Student: The target is a lipocalin-like domain-containing protein from Flavobacteriaceae.

Target sequence: MKKIKMNYKMLLIIPFLGISCSSDDSNDSNISAEIFGKWKISSSKYGGNIENLDQCELLETFEFFENNKLDIKEYDQIGYNTNCTEVGSNTLLDYSVVNNVLTYTNPTGGYTGGEFTMKFYIRELSNQNLKLELFYEIDGYGQEGNVPASEIWISNWTKVN

Starting minibinder sequence: SQLEVIKEIRSETKRPRRRVRLSPIIYYMEENGEDVFTIEDLKEFLKDYPKSAHEKLEKLEKQ

The predicted pose of the binder on its target:
């Protein structure tokens, strides 16, 4: 859609730009600089229940770049292997933040499923803490909807430098 | 049944990004019959899943 409207001839004439320089919605739609950078998962709650993240699961990271790209790295013990292996990682995903809703789409959702999209409320965001609540999904089979209460994922992340 | 095993794996998958990837497999099997995938197909779909998922597939092979 849009980016910044040109702050050309019209913007400079008005006293202080307010409306026209607001790219999408100033605080509501634009990305807080605090989200940029790498975050490591610190806790997970699924359907109201605290999850015990094992040593591999705790390696998960989200890295948000200023160019609207997101890298996700996940780790697990695959099959009968006891080592932590990177799984399900995706790089250069498109993300957006609008009205405190983080949205990203995985453009390769598997064999033929196409893309899947996840939407999260950003419940906390500061220099050190990010709290996300998954509330909406669009799967690769074309079904979409609010996440049922039993599947709501609430995750906390801490900044990694 | 293959379908019920995949549904069980999905219900036990706590990572939403991996859980949601199983939904298309389930919907496709519900629409076209569960025998549209071989056990080898299912192993490939689940190659990035934990031991517990592979154990369920092995039990299925024994039946």
């Amino acid at each position: 859609m849009k980016k910044i409207k040109m702050n050309y001839k019209m913007l400079l004439i008005i006293p202080f730009l307010g409306i026209s320089c607001s790219s999408d919605d100033s605080n509501d739609s634009n990305i807080s600089a605090e989200i940029f950078g790498k975050w490591k998962i610190s806790s997970s709650k699924y359907g109201g229940n605290i999850e015990n993240l094992d040593q591999c699961e705790l390696l998960e990271t989200f890295e948000f770049f200023e160019n609207n790209k997101l890298d996700i790295k996940e780790y697990d013990q695959i099959g009968y292997n006891t080592n932590c292996t990177e799984v399900g990682s995706n790089t250069l995903l498109d993300y957006s933040v609008v009205n405190n809703v983080l949205t990203y789409t995985n453009p390769t959702g598997g064999y033929t499923g196409g893309e899947f999209t996840m939407k999260f409320y950003i419940r906390e965001l500061s220099n050190q803490n990010l709290k996300l609540e998954l509330f909406y999904e669009i799967d690769g089979y074309g079904q979409e909807g609010n996440v049922p209460a039993s599947e709501i994922w609430i995750s906390n992340w801490t900044k990694v430098n | 049944s293959q379908l019920e095993v995949i549904k069980e794996i999905r219900s036990e998958t706590k990572r939403p990004r991996r859980r949601v990837r199983l939904s298309p497999i389930i919907y496709y099997m519900e629409e076209n019959g569960e025998d549209v995938f071989t056990i080898e197909d299912l192993k490939e779909f689940l190659k990035d899943y934990p031991k517990s998922a592979h154990e369920k597939l092995e039990k299925l092979e024994k039946q």

Tutor: All structures and outcomes here are computed predictions, with no experimental check.

Student: What does E55R do to the binder?

Tutor: It is predicted to be harmful. E55, in helix 4, lies against the target's Y80, and with arginine the binder has no reliable placement. The longer, oppositely charged side chain may suit that spot poorly.

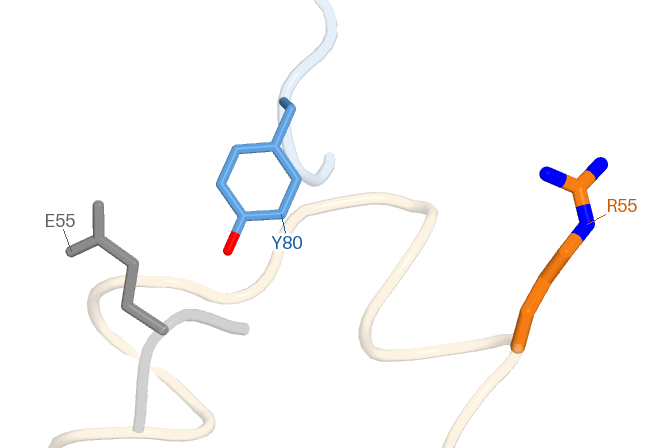
E55R overlaid on the earlier pose near target Y80, with the old side chain gray, the new one orange and target residues blue. These views use one predicted model apiece and draw its polar contacts as dashes; only those that persist from model to model count as bonds in the text.

Student: And K51R, in the same helix?

Tutor: This edit is predicted to be harmless, with no real gain. Arginine keeps lysine's contact with target Y80 but loses the backbone hydrogen bond to target G79, while binder F45 gains one to target Y111. These may offset each other, and the starting design remains the running best.

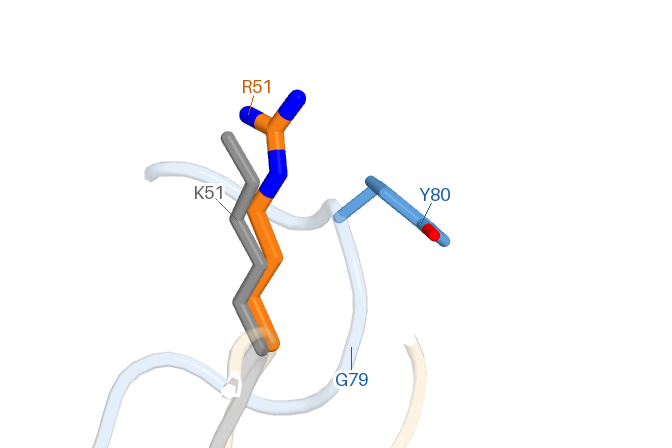
K51R beside target G79 and Y80.

Student: What about R19I, in helix 2?

Tutor: Predicted affinity is lower. R19 hydrogen-bonds to the target's Y46 and forms salt bridges with its E137 and E151. Isoleucine can do neither, which probably explains why the binding mode becomes uncertain.

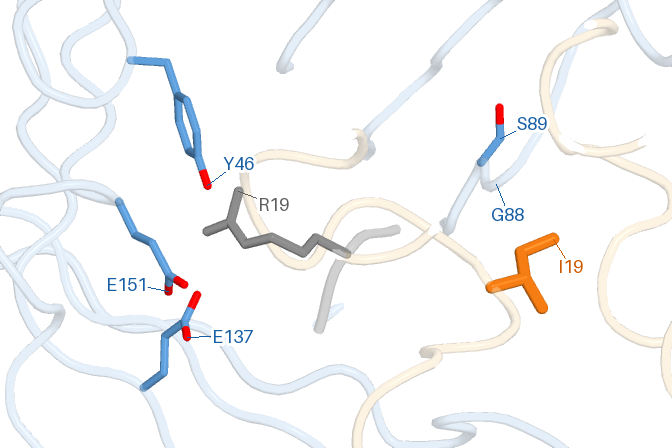
R19I overlaid on the earlier pose near target Y46, E137 and E151.

Student: How does I25F+E55S fare?

Tutor: It underperforms badly in silico. I25, in helix 2, rests on target Y111, and E55 on target Y80. One side chain grows and the other shrinks, leaving no dependable pose, and either edit could be responsible.

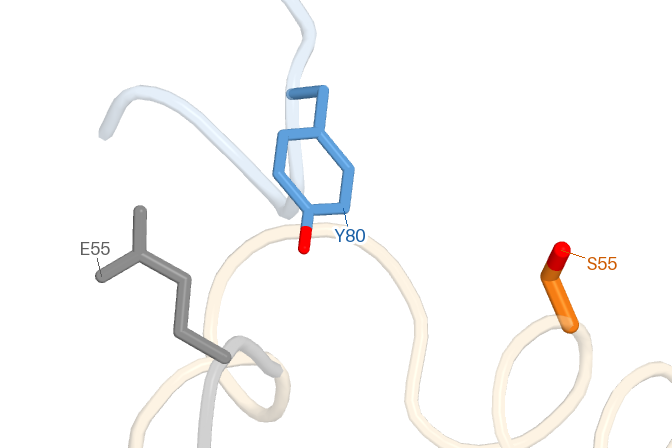
E55S overlaid on the earlier pose near target Y80.

Student: What happens with R15T?

Tutor: It is predicted to destabilize the complex. From the loop before helix 2, R15 touches the target's E57 and pairs with its E60. The variant's placement is doubtful, plausibly because threonine is too short and lacks the charge for that acidic patch.

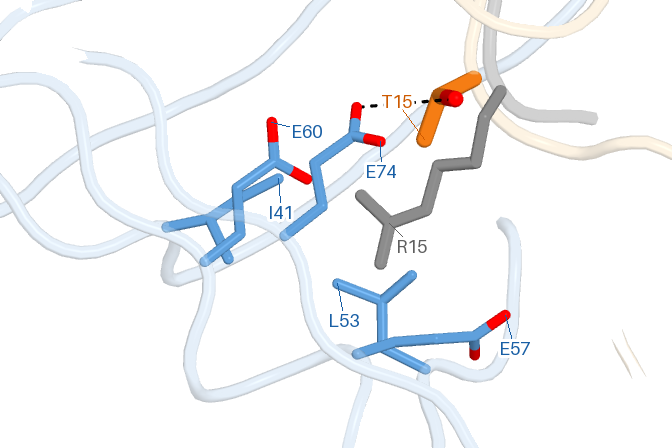
R15T with target L53, E57, E60 and E74.

Student: And K47N+E58K?

Tutor: Predicted affinity is much lower, and no convincing pose remains. Loop residue K47 only grazes target I78, whereas E58, in helix 4, lies against target Y80 and hydrogen-bonds to it. Lysine cannot accept a hydrogen bond, making E58K the likelier cause, though the pair leaves that open.

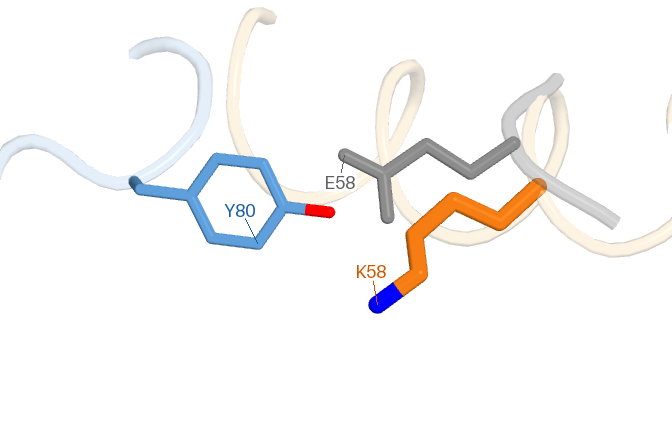
E58K overlaid on the earlier pose near target Y80.

Student: What does P24L do?

Tutor: It outperforms the running best in silico and takes its place. Proline at this helix 2 position touches target Y141; leucine keeps that contact and also reaches target T108 and D139. Binder R15 now meets target W153 too. The added contact may help, as may removing a proline, which lacks the backbone NH that a helix uses for hydrogen bonding.

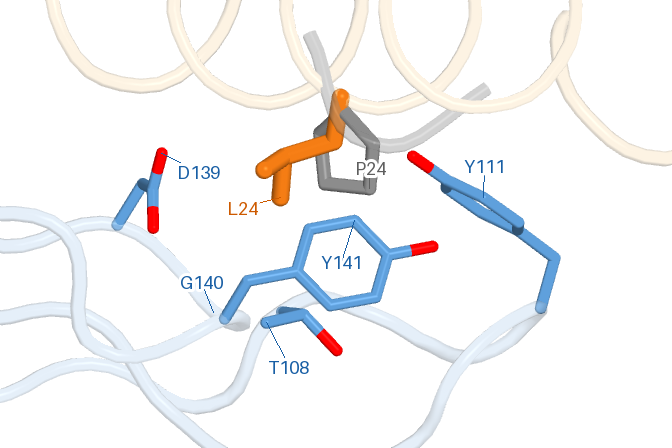
P24L among target T108, D139 and Y141.

Student: With L24 in place, what about E31K?

Tutor: The edit is predicted to be harmful, although neither side chain at this helix 2 position has lasting contact with the target. Binder Y49 and K51 lose their backbone hydrogen bonds to target G79. In exchange, K51 bonds to target Q77, and binder R18 and P50 gain contacts with target E74 and D76, respectively. The effect seems indirect, and these shifts don't clearly explain it.

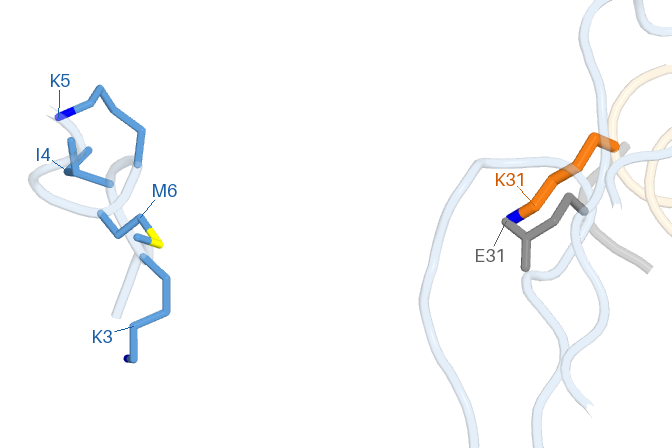
E31K with target K3, I4, K5 and M6.

Student: And P50N, in the loop before helix 4?

Tutor: Predicted affinity is higher, so N50 joins L24 in the running best. Both proline and asparagine merely brush target D76, Q77 and G79, so local contacts don't explain the gain. Elsewhere, binder R18 trades its salt bridge with target D76 for contact with V87, binder L24 shifts from target D139 to I138, and binder S23 meets target G140. A more flexible loop might let the binder settle differently.

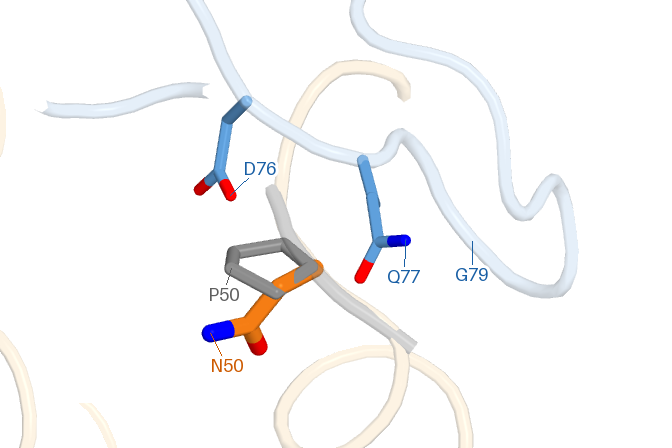
P50N near target D76, Q77 and G79.

Student: How about D48N+E58F?

Tutor: That pair is predicted to destabilize the complex severely, leaving its arrangement unresolved. Loop residue D48 sits against target I78, and E58 hydrogen-bonds to target Y80. Two negative charges disappear, and phenylalanine cannot keep that bond, but the edits' shares can't be separated.

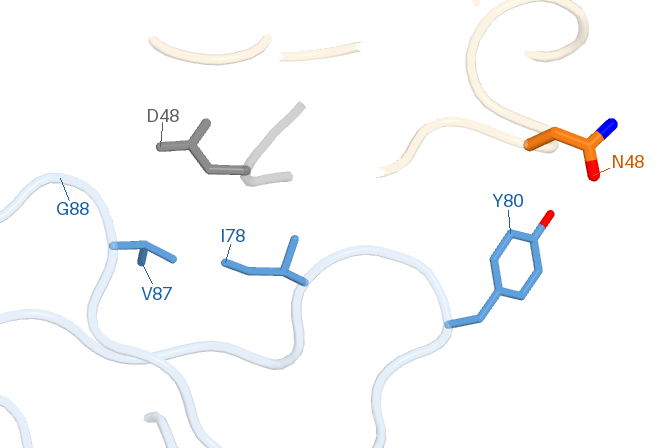
D48N overlaid on the earlier pose near target I78 and Y80.

Student: What comes of R10K+E58M?

Tutor: In silico it underperforms by a wide margin, with no trustworthy pose. R10, in helix 1, forms a salt bridge with target E151; lysine keeps the charge but has less reach. Methionine is a poor hydrogen-bond partner for target Y80. Every variant replacing E58 fares much worse, which suggests it matters, though each carries another edit.

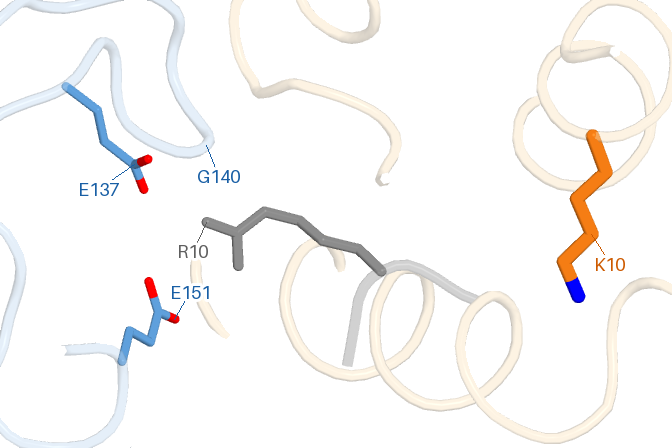
R10K overlaid on the earlier pose near target E137 and E151.

Student: And P16A+Y28M?

Tutor: Together they are predicted to be very harmful, and the binder's position becomes unclear. P16 begins helix 2, nestled against the target's hydrophobic M118, L134 and W153, while Y28, further along, has no consistent target contact. Alanine would fill that patch less well, so P16A is the stronger suspect, though it isn't isolated.

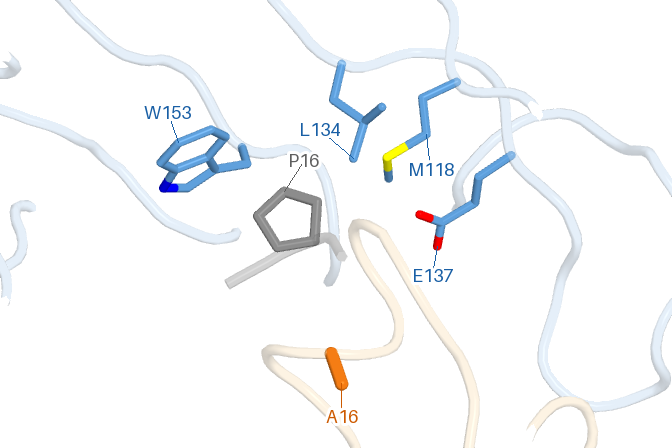
P16A overlaid on the earlier pose near target M118, L134 and W153.

Student: What does R19Q give?

Tutor: Predicted affinity falls sharply, and the pose is again unreliable. In the running best, R19 hydrogen-bonds to target Y46 and forms a salt bridge with target E151. Glutamine can hydrogen-bond but is shorter and neutral. Taken with R19I, this suggests the site needs arginine's charge or reach, beyond simple polarity.

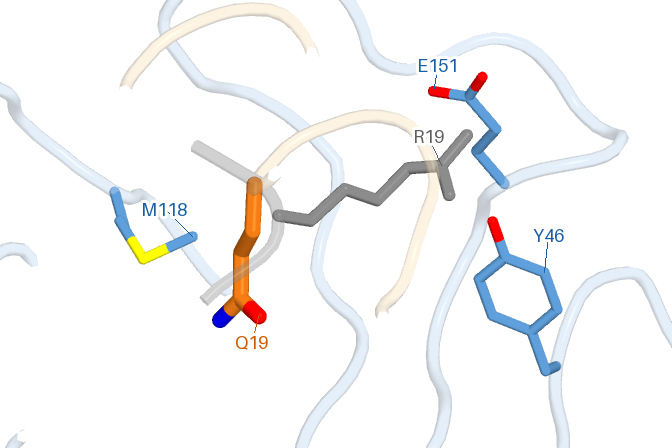
R19Q overlaid on the earlier pose near target Y46 and E151.

Student: What about L24A+Y27H, both in helix 2?

Tutor: This variant is predicted to stabilize the complex greatly and becomes the running best. Alanine gives up leucine's contacts with target T108 and I138 and sits against D139. Histidine keeps tyrosine's contact with target Y141 and swaps G142 for Q143. Binder R17 gains a hydrogen bond to target Y104, and binder V20 gains contacts with target M118 and D139.

Smaller side chains may let the helix seat better, though neither edit can be credited alone. Leucine's bulk is evidently dispensable in this pairing, so the gain from P24L may owe more to losing proline.

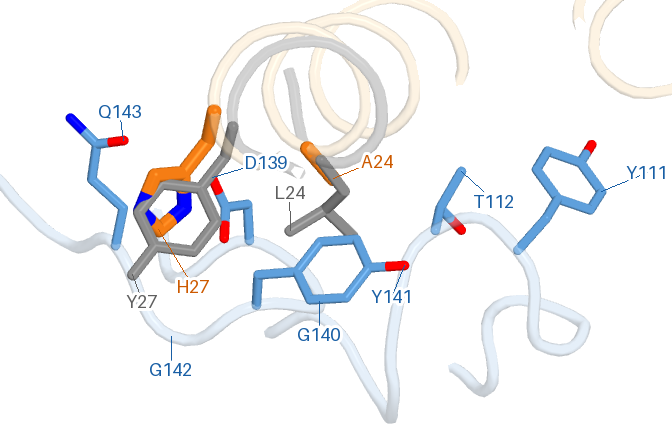
L24A+Y27H with target D139, Y141, G142 and Q143.

Student: On that background, how does R17G+K51Y do?

Tutor: It underperforms heavily in silico. R17, in helix 2, lies against the target's I72 and F116, forms a salt bridge with E74, and hydrogen-bonds to N90, Y104, N106 and the G88 backbone. Glycine retains just a faint touch on F116. Y51 keeps neither lysine's backbone bond to target G79 nor its contact with Y80, and binder E55 also leaves Y80. Losing R17's network probably costs most, but both edits remove contacts.

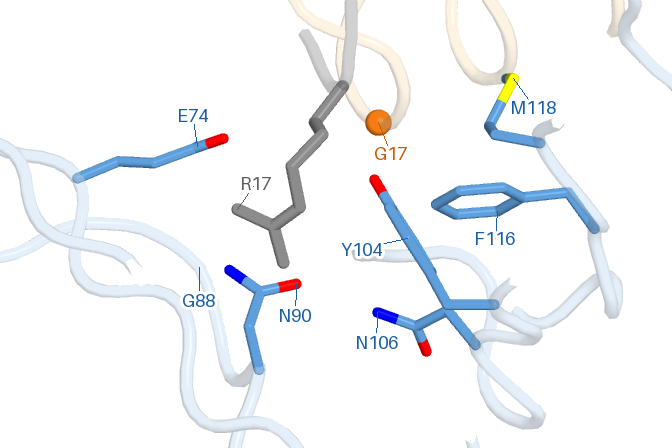
R17G among target E74, G88, N90, Y104, N106 and F116.

Student: And R18L?

Tutor: It is predicted to be strongly harmful. R18, in helix 2, rests against target E74 and V87, whereas leucine has no persistent target contact. Binder D48 also loses target I78, though binder H54 gains target Y80. A shorter, greasy side chain seems ill suited to this acidic neighborhood.

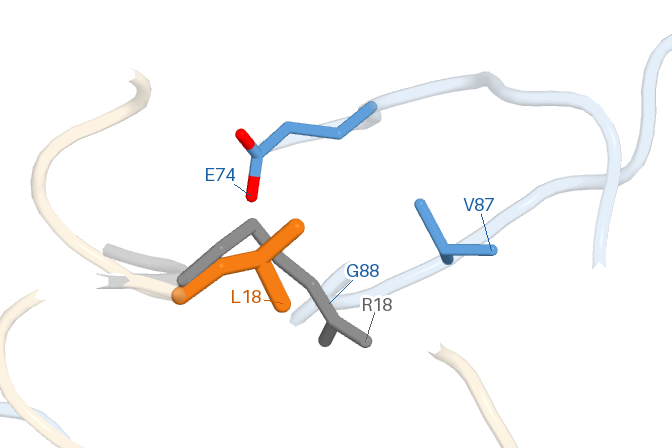
R18L near target E74, V87 and G88.

Student: Which design comes out best overall?

Tutor: The L24A+Y27H variant, which differs from the start by P24A+Y27H+P50N. Its predicted affinity is much higher than the starting design's, and its interface is modelled with confidence.

Final sequence: SQLEVIKEIRSETKRPRRRVRLSAIIHYMEENGEDVFTIEDLKEFLKDYNKSAHEKLEKLEKQ

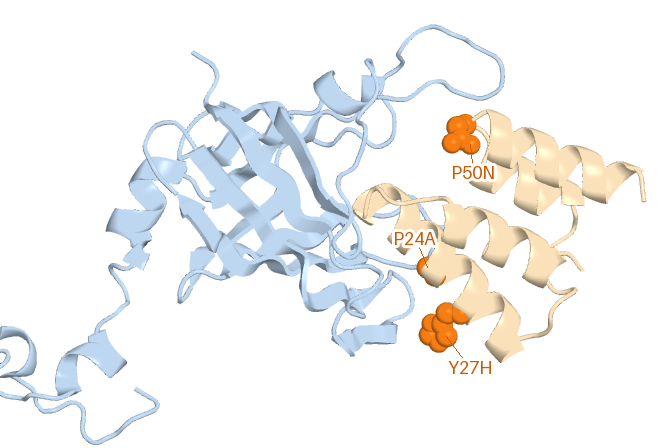
The whole final complex, with the target pale blue, the binder pale orange and side chains that differ from the start as orange spheres.

Student: So what does this target want from a binder?

Tutor: The predictions favor long, positive side chains around the start of helix 2, facing the target's acidic residues. That means binder R15 at target E57, R18 beside E74 and V87, and R19 at Y46 and E151. Binder R17 makes a rich polar network around target E74, and R10 pairs with target E151, though neither is changed alone. Between these charges, binder P16 and V20 cover the target's hydrophobic F116, M118, L134 and W153.

Further along, they favor small A24 together with H27 against the target's D139 to Q143 stretch, with binder I25 and F45 on target Y111. They also favor asparagine over proline at binder position 50. At target Y80, binder E55 and, less certainly, E58 are best kept, while position 51 tolerates lysine or arginine.

The edits to avoid are short, neutral replacements for the arginines at 15, 18 and 19, and charge reversals at E55 or even at E31, which has no lasting target contact.